The starting design was a 64-residue minibinder that rested two helices against its target, a pyrroline-5-carboxylate reductase catalytic N-terminal domain-containing protein. All structures and outcomes described here were computed, and none was measured in an experiment.

Target sequence: MPLRPSQSSLPDVEYARIGIIGCGRLGSAIARLAVGAGMVAVVSNRRGRSTLQDFARELGDLAVAASVTEAAQEEIVVLAVPWSQLAVALLEVPDWDGRIVIDATNPDMPTAALPDFLARNSSEIVSHLVPGARLVKAFNTLPPQSLLMPPEAATGRRVIFFSGDHARAKAVIGRMIAHLGLAGIDLGRLSEGGRLQQFPSGALVGLNLISIGPSTVF

Starting binder sequence: SAKAIYQEFQSTADKLQDKVHEGIITKRNMKRKLRSYAEFFKALAPEYADDIDALENEVVAKYD

Modelled complex:
Amino acid sequence: MPLRPSQSSLPDVEYARIGIIGCGRLGSAIARLAVGAGMVAVVSNRRGRSTLQDFARELGDLAVAASVTEAAQEEIVVLAVPWSQLAVALLEVPDWDGRIVIDATNPDMPTAALPDFLARNSSEIVSHLVPGARLVKAFNTLPPQSLLMPPEAATGRRVIFFSGDHARAKAVIGRMIAHLGLAGIDLGRLSEGGRLQQFPSGALVGLNLISIGPSTVF
Amino acid sequence: SAKAIYQEFQSTADKLQDKVHEGIITKRNMKRKLRSYAEFFKALAPEYADDIDALENEVVAKYD
């Protein structure tokens, strides 16, 4: 009997591909997770695809270096540029036409310089930069290196919180998170759940939780 | 500062108009982006909301 330690775990068509805008520490970590799970990662930054060719080659055939505009055409797109650069980074994207956008950003301004509501709910403001998109807040509460580390418990899965106002989009993102080998927790609406994720003061910021076993009863 | 945020909106409006003139985006898409971005910047700097609306209306009218 041939020993094959892994099976083909092909993604469902609805999350087979992911566009990534911004390829710093967080964006590259998400690309590595996606490629490792058999997804195509279309990576981009503002400097141009040539700056990402070596990174794409390192990841292999499932990674594609592209323009921001090309990455933005994917059905699922992650925003992973610095929060203060979002407006400029997205300027040339014409519309989002119902596509799913994951806001993985955190405000990078001093909290005292932000209006009170923005400091508590930055993703609601980001939604104005992606008109027509179905926005989901996710991947913003942990250091990028934590996303790449295997969980300390062999049967556990690292928890990823997400929130948003679009039920079908959250269902897709929840399945994608599970496919990545992570445990997704839907926090509900963006105005409520997103507050819990909101850097720097949200209650769930920095919590590195491990979900244990499928037989957990609440 | 709120003034710096308003100045960034001014710069954004200029960049969008430049992209229309360069043929990168259409006038219709520029207007749509400008309206959505006005909402973003008004949320960041509500004390400049009237100035942001005025600039948006001025730019939109220029491309009627």
């Amino acid at each position: 009997m041939p020993l094959r330690p892994s099976q083909s775990s092909l993604p469902d068509v609805e999350y087979a591909r992911i566009g990534i805008i911004g390829c710093g520490r967080l964006g590259s970590a998400i690309a590595r997770l996606a490629v490792g799970a058999g997804m195509v990662a279309v990576v981009s930054n503002r400097r141009g695809r040539s700056t990402l060719q070596d990174f794409a080659r390192e990841l292999g055939d499932l990674a594609v270096a592209a323009s921001v505009t090309e990455a933005a055409q994917e059905e699922i797109v992650v925003l992973a540029v610095p929060w203060s650069q979002l407006a400029v980074a997205l300027l040339e994207v014409p519309d989002w036409d119902g596509r799913i956008v994951i806001d993985a950003t955190n405000p990078d301004m001093p909290t005292a310089a932000l209006p009170d509501f923005l400091a508590r709910n930055s993703s609601e403001i980001v939604s104005h930069l992606v008109p027509g998109a179905r926005l989901v807040k996710a991947f913003n509460t942990l250091p990028p290196q934590s996303l790449l580390m295997p969980p300390e418990a062999a049967t556990g899965r690292r928890v990823i919180f997400f929130s948003g106002d679009h039920a079908r989009a959250k269902a897709v993102i929840g399945r994608m998170i599970a496919h990545l080998g992570l445990a997704g927790i839907d926090l509900g609406r963006l105005s409520e759940g997103g507050r819990l994720q909101q850097f720097p003061s949200g209650a769930l910021v920095g919590l590195n939780l491990i979900s244990i076993g499928p037989s957990t009863v609440f | 500062s709120a003034k710096a945020i308003y100045q960034e909106f001014q710069s954004t409006a200029d960049k969008l108009q430049d992209k229309v003139h360069e043929g990168i985006i259409t006038k219709r898409n520029m207007k749509r982006k400008l309206r959505s971005y006005a909402e973003f910047f008004k949320a960041l700097a509500p004390e400049y909301a009237d100035d942001i609306d005025a600039l948006e209306n001025e730019v939109v009218a220029k491309y009627d």

The binder's first helix gathered Lys15, Leu16 and Lys19 around Leu91, in a target loop, and Lys19 also formed a salt bridge with target Glu92. From the second helix, Arg32 paired with target Asp95, while Lys33 and Tyr37 made hydrogen bonds to the target's backbone. Farther along, binder Phe40, Ala43 and Leu44 covered a hydrophobic patch formed by target Trp83, Phe117, Ile125 and Leu129. Each mutant was made from the best design so far, the incumbent, and ranked against it for predicted binding.

The first mutant changed phenylalanine 40 to isoleucine and ranked far lower. The ring had lain against target Trp83, Ile125 and Leu129, and without it the binder could not be placed reliably. Isoleucine is also hydrophobic, so hydrophobicity alone seemed insufficient here in the starting design.

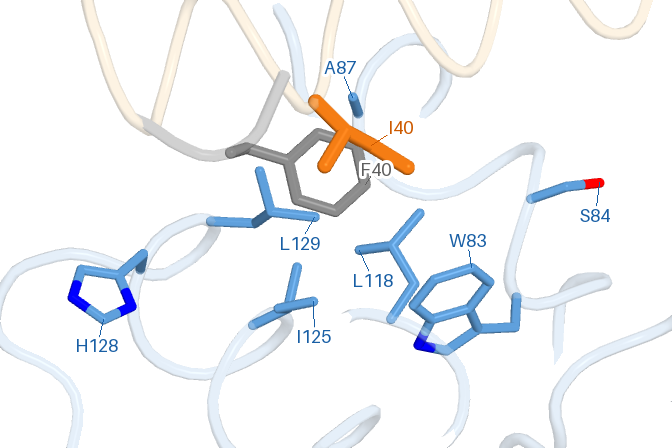
Phenylalanine 40 to isoleucine, with the old side chain gray, the new one orange, and target residues including Trp83, Ile125 and Leu129 blue. Here and below, any dashes link polar atoms that lie close in one sampled model; the text goes by what most predictions agree on, which may be fewer bonds.

Changing leucine 16 to phenylalanine together with phenylalanine 40 to alanine also ranked far lower. The pair added bulk beside target Leu91 and removed it from the hydrophobic patch. No dependable complex was predicted, and the effects of the two replacements could not be separated.

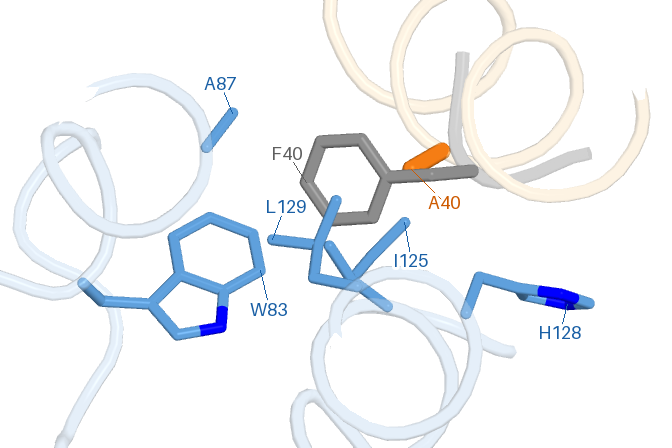
Phenylalanine 40 to alanine, beside target Trp83, Ile125 and Leu129.

A mutant combining threonine 12 to alanine with lysine 33 to tryptophan fell far below the incumbent. Thr12, on the first helix, had only grazed target Leu91, whereas Lys33 had lain along it and hydrogen-bonded to the backbone of target Leu90 and Val93. A rigid indole cannot mimic lysine's flexible reach toward backbone carbonyls, which may explain why the binder's position became uncertain.

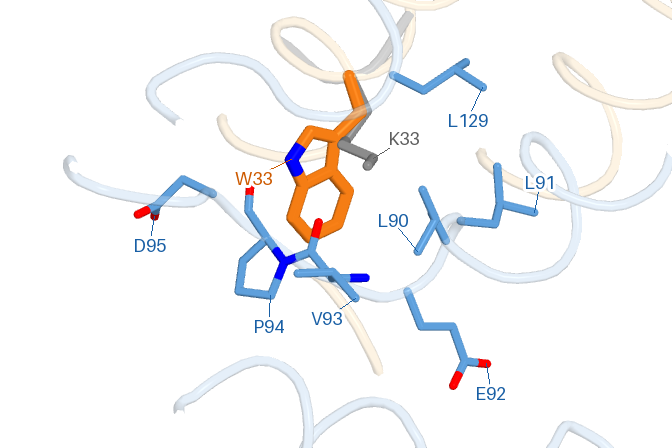
Lysine 33 to tryptophan, overlaid on the incumbent's pose near target Leu90 through Asp95.

Glutamate 39 to isoleucine, paired with phenylalanine 40 to tryptophan, ranked far lower and gave no convincing complex. Binder Glu39 had rested on target His128. Tryptophan kept position 40 aromatic but may have crowded the patch, while the β-branched isoleucine may have suited the helix less well than glutamate.

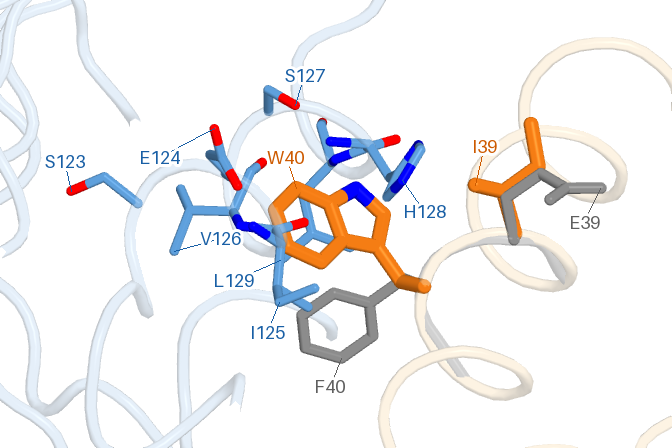
Glutamate 39 to isoleucine and phenylalanine 40 to tryptophan, overlaid on the incumbent's pose near target Ile125, His128 and Leu129.

With isoleucine 24 to arginine and phenylalanine 40 to isoleucine, the design again ranked far lower. Ile24, in the binder's connecting loop, had brushed target Glu92, where an arginine might in principle find a charge partner. The binder still had no settled placement, so the arginine did not rescue a replacement that had already been damaging alone.

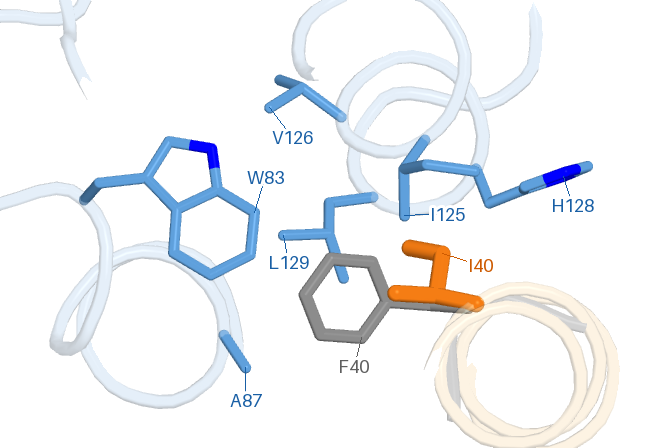
Phenylalanine 40 to isoleucine, overlaid on the incumbent's pose near target Trp83, Ile125 and Leu129.

Lysine 33 to tryptophan with serine 36 to asparagine ranked far lower as well. Binder Ser36 had touched target Pro131, but no trustworthy structure showed what asparagine did there. The lost backbone hydrogen bonds of Lys33 were again a plausible cause, although that replacement was not tested alone.

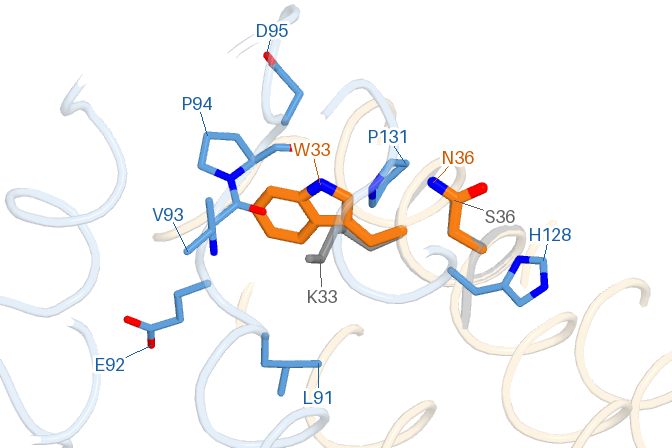
Lysine 33 to tryptophan and serine 36 to asparagine, overlaid on the incumbent's pose near target Leu91, Val93 and Pro131.

The mutant carrying glutamate 39 to arginine and alanine 43 to serine ranked lower. Both positions kept their target partners, His128 for Arg39, and Phe117 and Ile125 for Ser43. Elsewhere, binder Lys33 gained packing against target Val93, and binder Lys19 left target Leu91. The contacts did not explain the decline, though reversing a charge or setting a hydroxyl against nonpolar groups could have been costly.

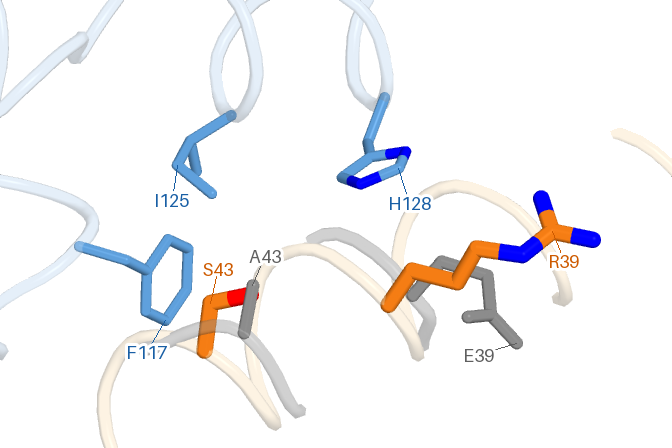
Glutamate 39 to arginine and alanine 43 to serine, with target Phe117, Ile125 and His128.

Combining lysine 19 to isoleucine with phenylalanine 40 to isoleucine put the design far lower, with no reliable docked arrangement. An uncharged residue 19 could not keep the salt bridge to target Glu92. The value of that bridge remained unclear, because the replacement at position 40 had caused a large drop by itself.

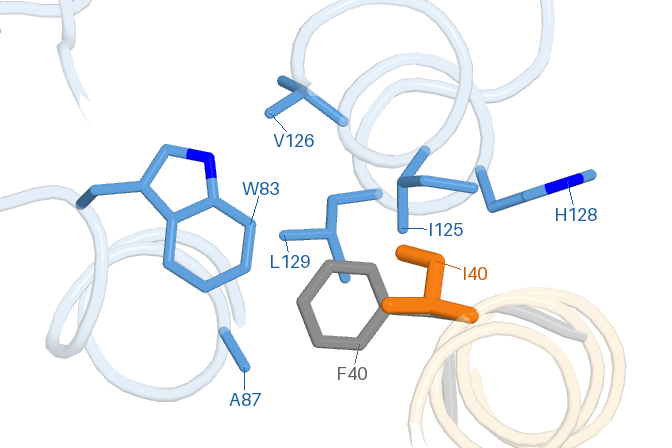
Phenylalanine 40 to isoleucine, superimposed on the incumbent's pose beside target Trp83, Ala87, Ile125 and Leu129.

Lysine 19 to leucine with tyrosine 37 to asparagine likewise ranked far lower. Tyr37 had contacted target Ala87, Leu91 and Leu129 and hydrogen-bonded to the backbone of Ala87 and Leu91. Asparagine was probably too short to do the same, and leucine removed the charge facing target Glu92. Either loss could have left the complex as poorly defined as it was.

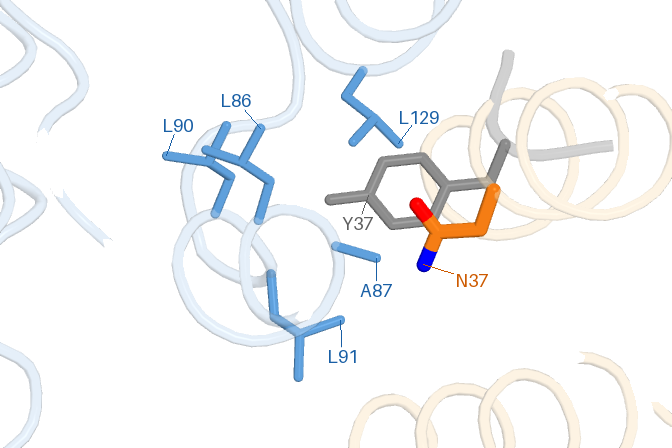
Tyrosine 37 to asparagine, among target Ala87, Leu90, Leu91 and Leu129.

Isoleucine 25 to leucine with asparagine 29 to glutamine ranked higher, and both replacements were carried forward. Ile25, in the binder's loop, had made no lasting contact with the target, but Leu25 reached Pro94. Gln29, on the second helix, met the same proline, as asparagine had. Binder Lys33 also gained contact with target Val93, while binder Lys19 lost its packing on target Leu91. Fuller coverage of the nonpolar proline ring was a likely benefit, but the credit belonged to the pair.

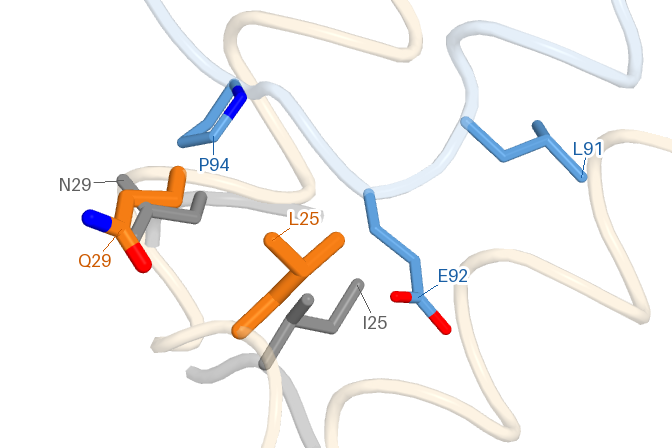
Isoleucine 25 to leucine and asparagine 29 to glutamine, with target Leu91, Glu92 and Pro94.

Against this new incumbent, threonine 12 to leucine with tyrosine 37 to glutamate ranked far lower and could not be positioned with confidence. Thr12 had been marginal to the interface, whereas Tyr37 had supplied packing and a hydrogen bond to the backbone of target Ala87. Glutamate was the likelier culprit, since a carboxylate cannot donate that bond and is costly to bury among leucines.

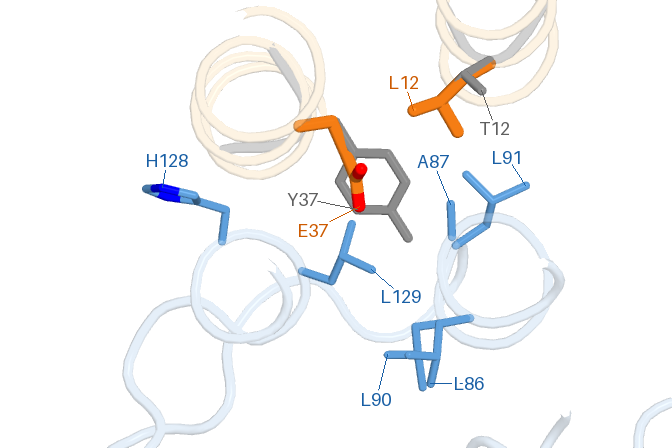
Threonine 12 to leucine and tyrosine 37 to glutamate, overlaid on the incumbent's pose near target Ala87, Leu91 and Leu129.

Arginine 32 to leucine and phenylalanine 40 to valine together ranked far lower. One gave up the salt bridge to target Asp95, and the other put a β-branched residue where the ring had met the hydrophobic patch. No credible complex emerged to show which mattered more.

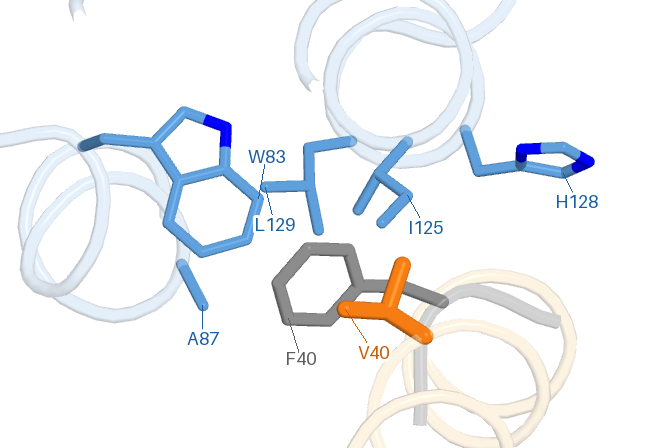
Phenylalanine 40 to valine, beside target Trp83, Ile125 and Leu129.

The single replacement of phenylalanine 40 to asparagine ranked far lower, leaving the binder's placement unresolved. A polar amide facing target Trp83, Ile125 and Leu129 would presumably shed water without finding good hydrogen-bond partners.

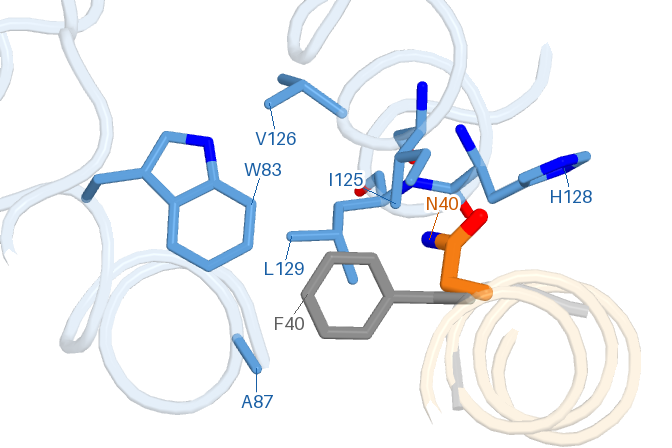
Phenylalanine 40 to asparagine, overlaid on the incumbent's pose near target Trp83, Ile125 and Leu129.

Changing serine 36 to histidine left the rank about level, and the incumbent kept its serine. Histidine touched target Pro131 just as serine had, so the site appeared to accommodate a ring without rewarding it.

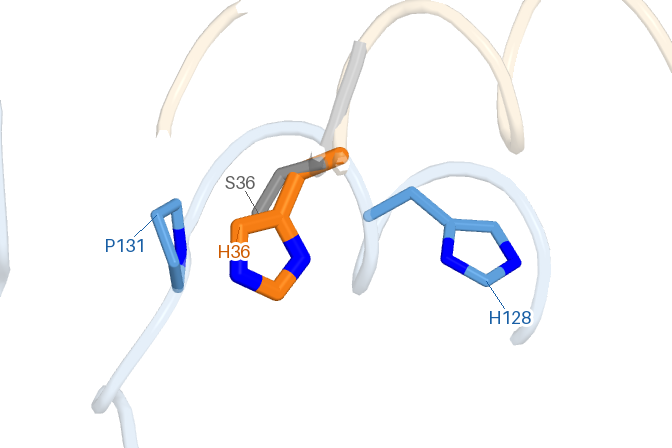
Serine 36 to histidine, with target His128 and Pro131.

Leucine 16 to phenylalanine with phenylalanine 40 to alanine, now made alongside Leu25 and Gln29, ranked higher and became the incumbent. Phe16 retained the contact with target Leu91, while Ala40 kept only Leu129 among the old ring's target partners. Binder Ser36 gained a hydrogen bond to the backbone of target His128, and binder Leu44 took over from Ala43 against target Ile125. Binder Tyr37 no longer packed against target Leu91.

These shifts suggested that a small residue at position 40 let the second helix settle differently. Yet the identical pair had ranked far lower in the starting design. Its effect therefore depended on the replacements at positions 25 and 29, perhaps because better contact around target Pro94 held the binder in place while the other end adjusted.

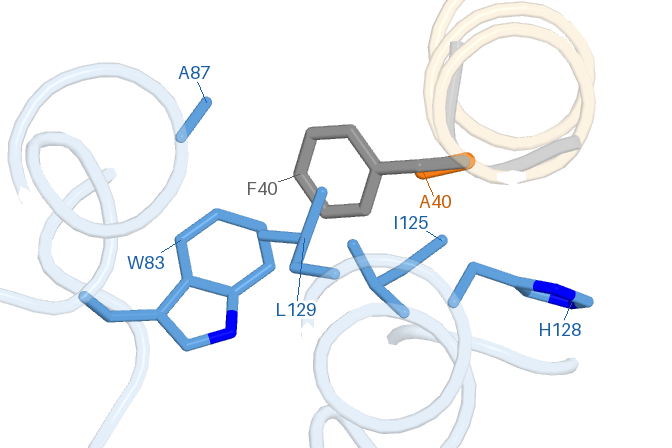
Phenylalanine 40 to alanine, with target Trp83, Ile125, His128 and Leu129.

Phenylalanine 41 to isoleucine sent the design far lower. This ring on the second helix had rested against target Ala87, and the mutant had no well-defined complex. So modest a contact hardly explained the size of the drop, and the ring may also have supported the binder's own fold.

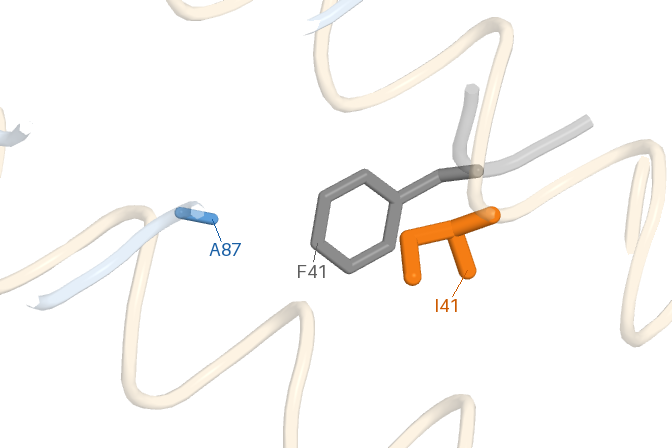
Phenylalanine 41 to isoleucine, beside target Ala87.

Threonine 12 to leucine, made alone, ranked higher and was retained. Where threonine had only skimmed target Leu91, the longer, nonpolar leucine lay against Ala87 and Val88 on the neighbouring target helix, probably burying more hydrophobic surface. This supported the suspicion that glutamate at position 37 had spoiled the earlier mutant containing Leu12, although the incumbent had changed in between.

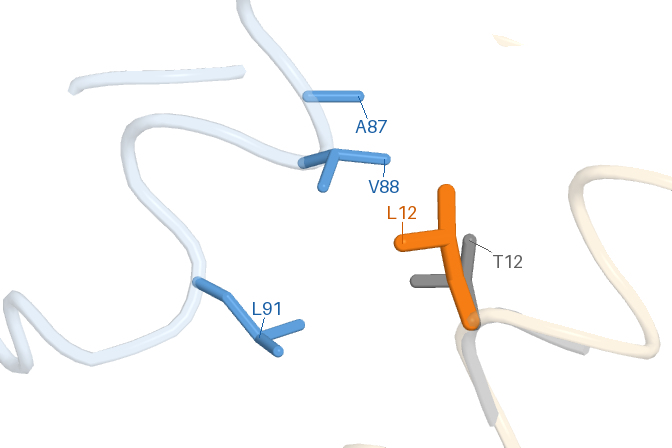
Threonine 12 to leucine, with target Ala87, Val88 and Leu91.

This mutant was the best of the series, carrying Leu12, Phe16, Leu25, Gln29 and Ala40. It ranked far higher than the starting design, and its interface was predicted with confidence. In that structure, binder Ala40 lay against target His128 rather than Leu129.

Final binder sequence: SAKAIYQEFQSLADKFQDKVHEGILTKRQMKRKLRSYAEAFKALAPEYADDIDALENEVVAKYD

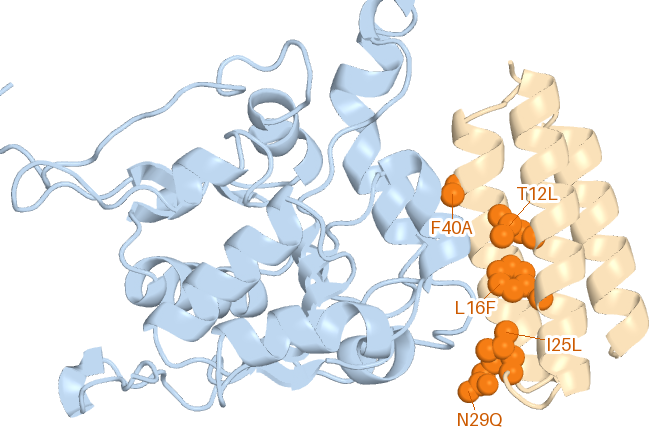
The whole final complex, with the target pale blue, the binder pale orange, and side chains that differ from the start as orange spheres.

Taken together, the predictions favored a binder that covered the target's exposed loop and adjoining helix with well-fitted side chains: leucine at position 12 against Ala87 and Val88, phenylalanine at 16 against Leu91, and leucine at 25 with glutamine at 29 around Pro94. Every higher-ranking design kept binder Lys33 and Tyr37 as hydrogen-bond donors to the target's backbone, along with the ring of Phe41. Each also kept positive charges at 19 and 32 opposite target Glu92 and Asp95, though their separate worth was untested.

At the target's hydrophobic patch, the predictions favored keeping binder Leu44, with either phenylalanine at 40 or, in the company of Phe16, Leu25 and Gln29, alanine. They argued most directly against isoleucine or asparagine at 40 and isoleucine at 41. On the weaker evidence of paired replacements, they also disfavored valine or tryptophan at 40, tryptophan at 33, a short polar or acidic residue at 37, and arginine at 39 with serine at 43.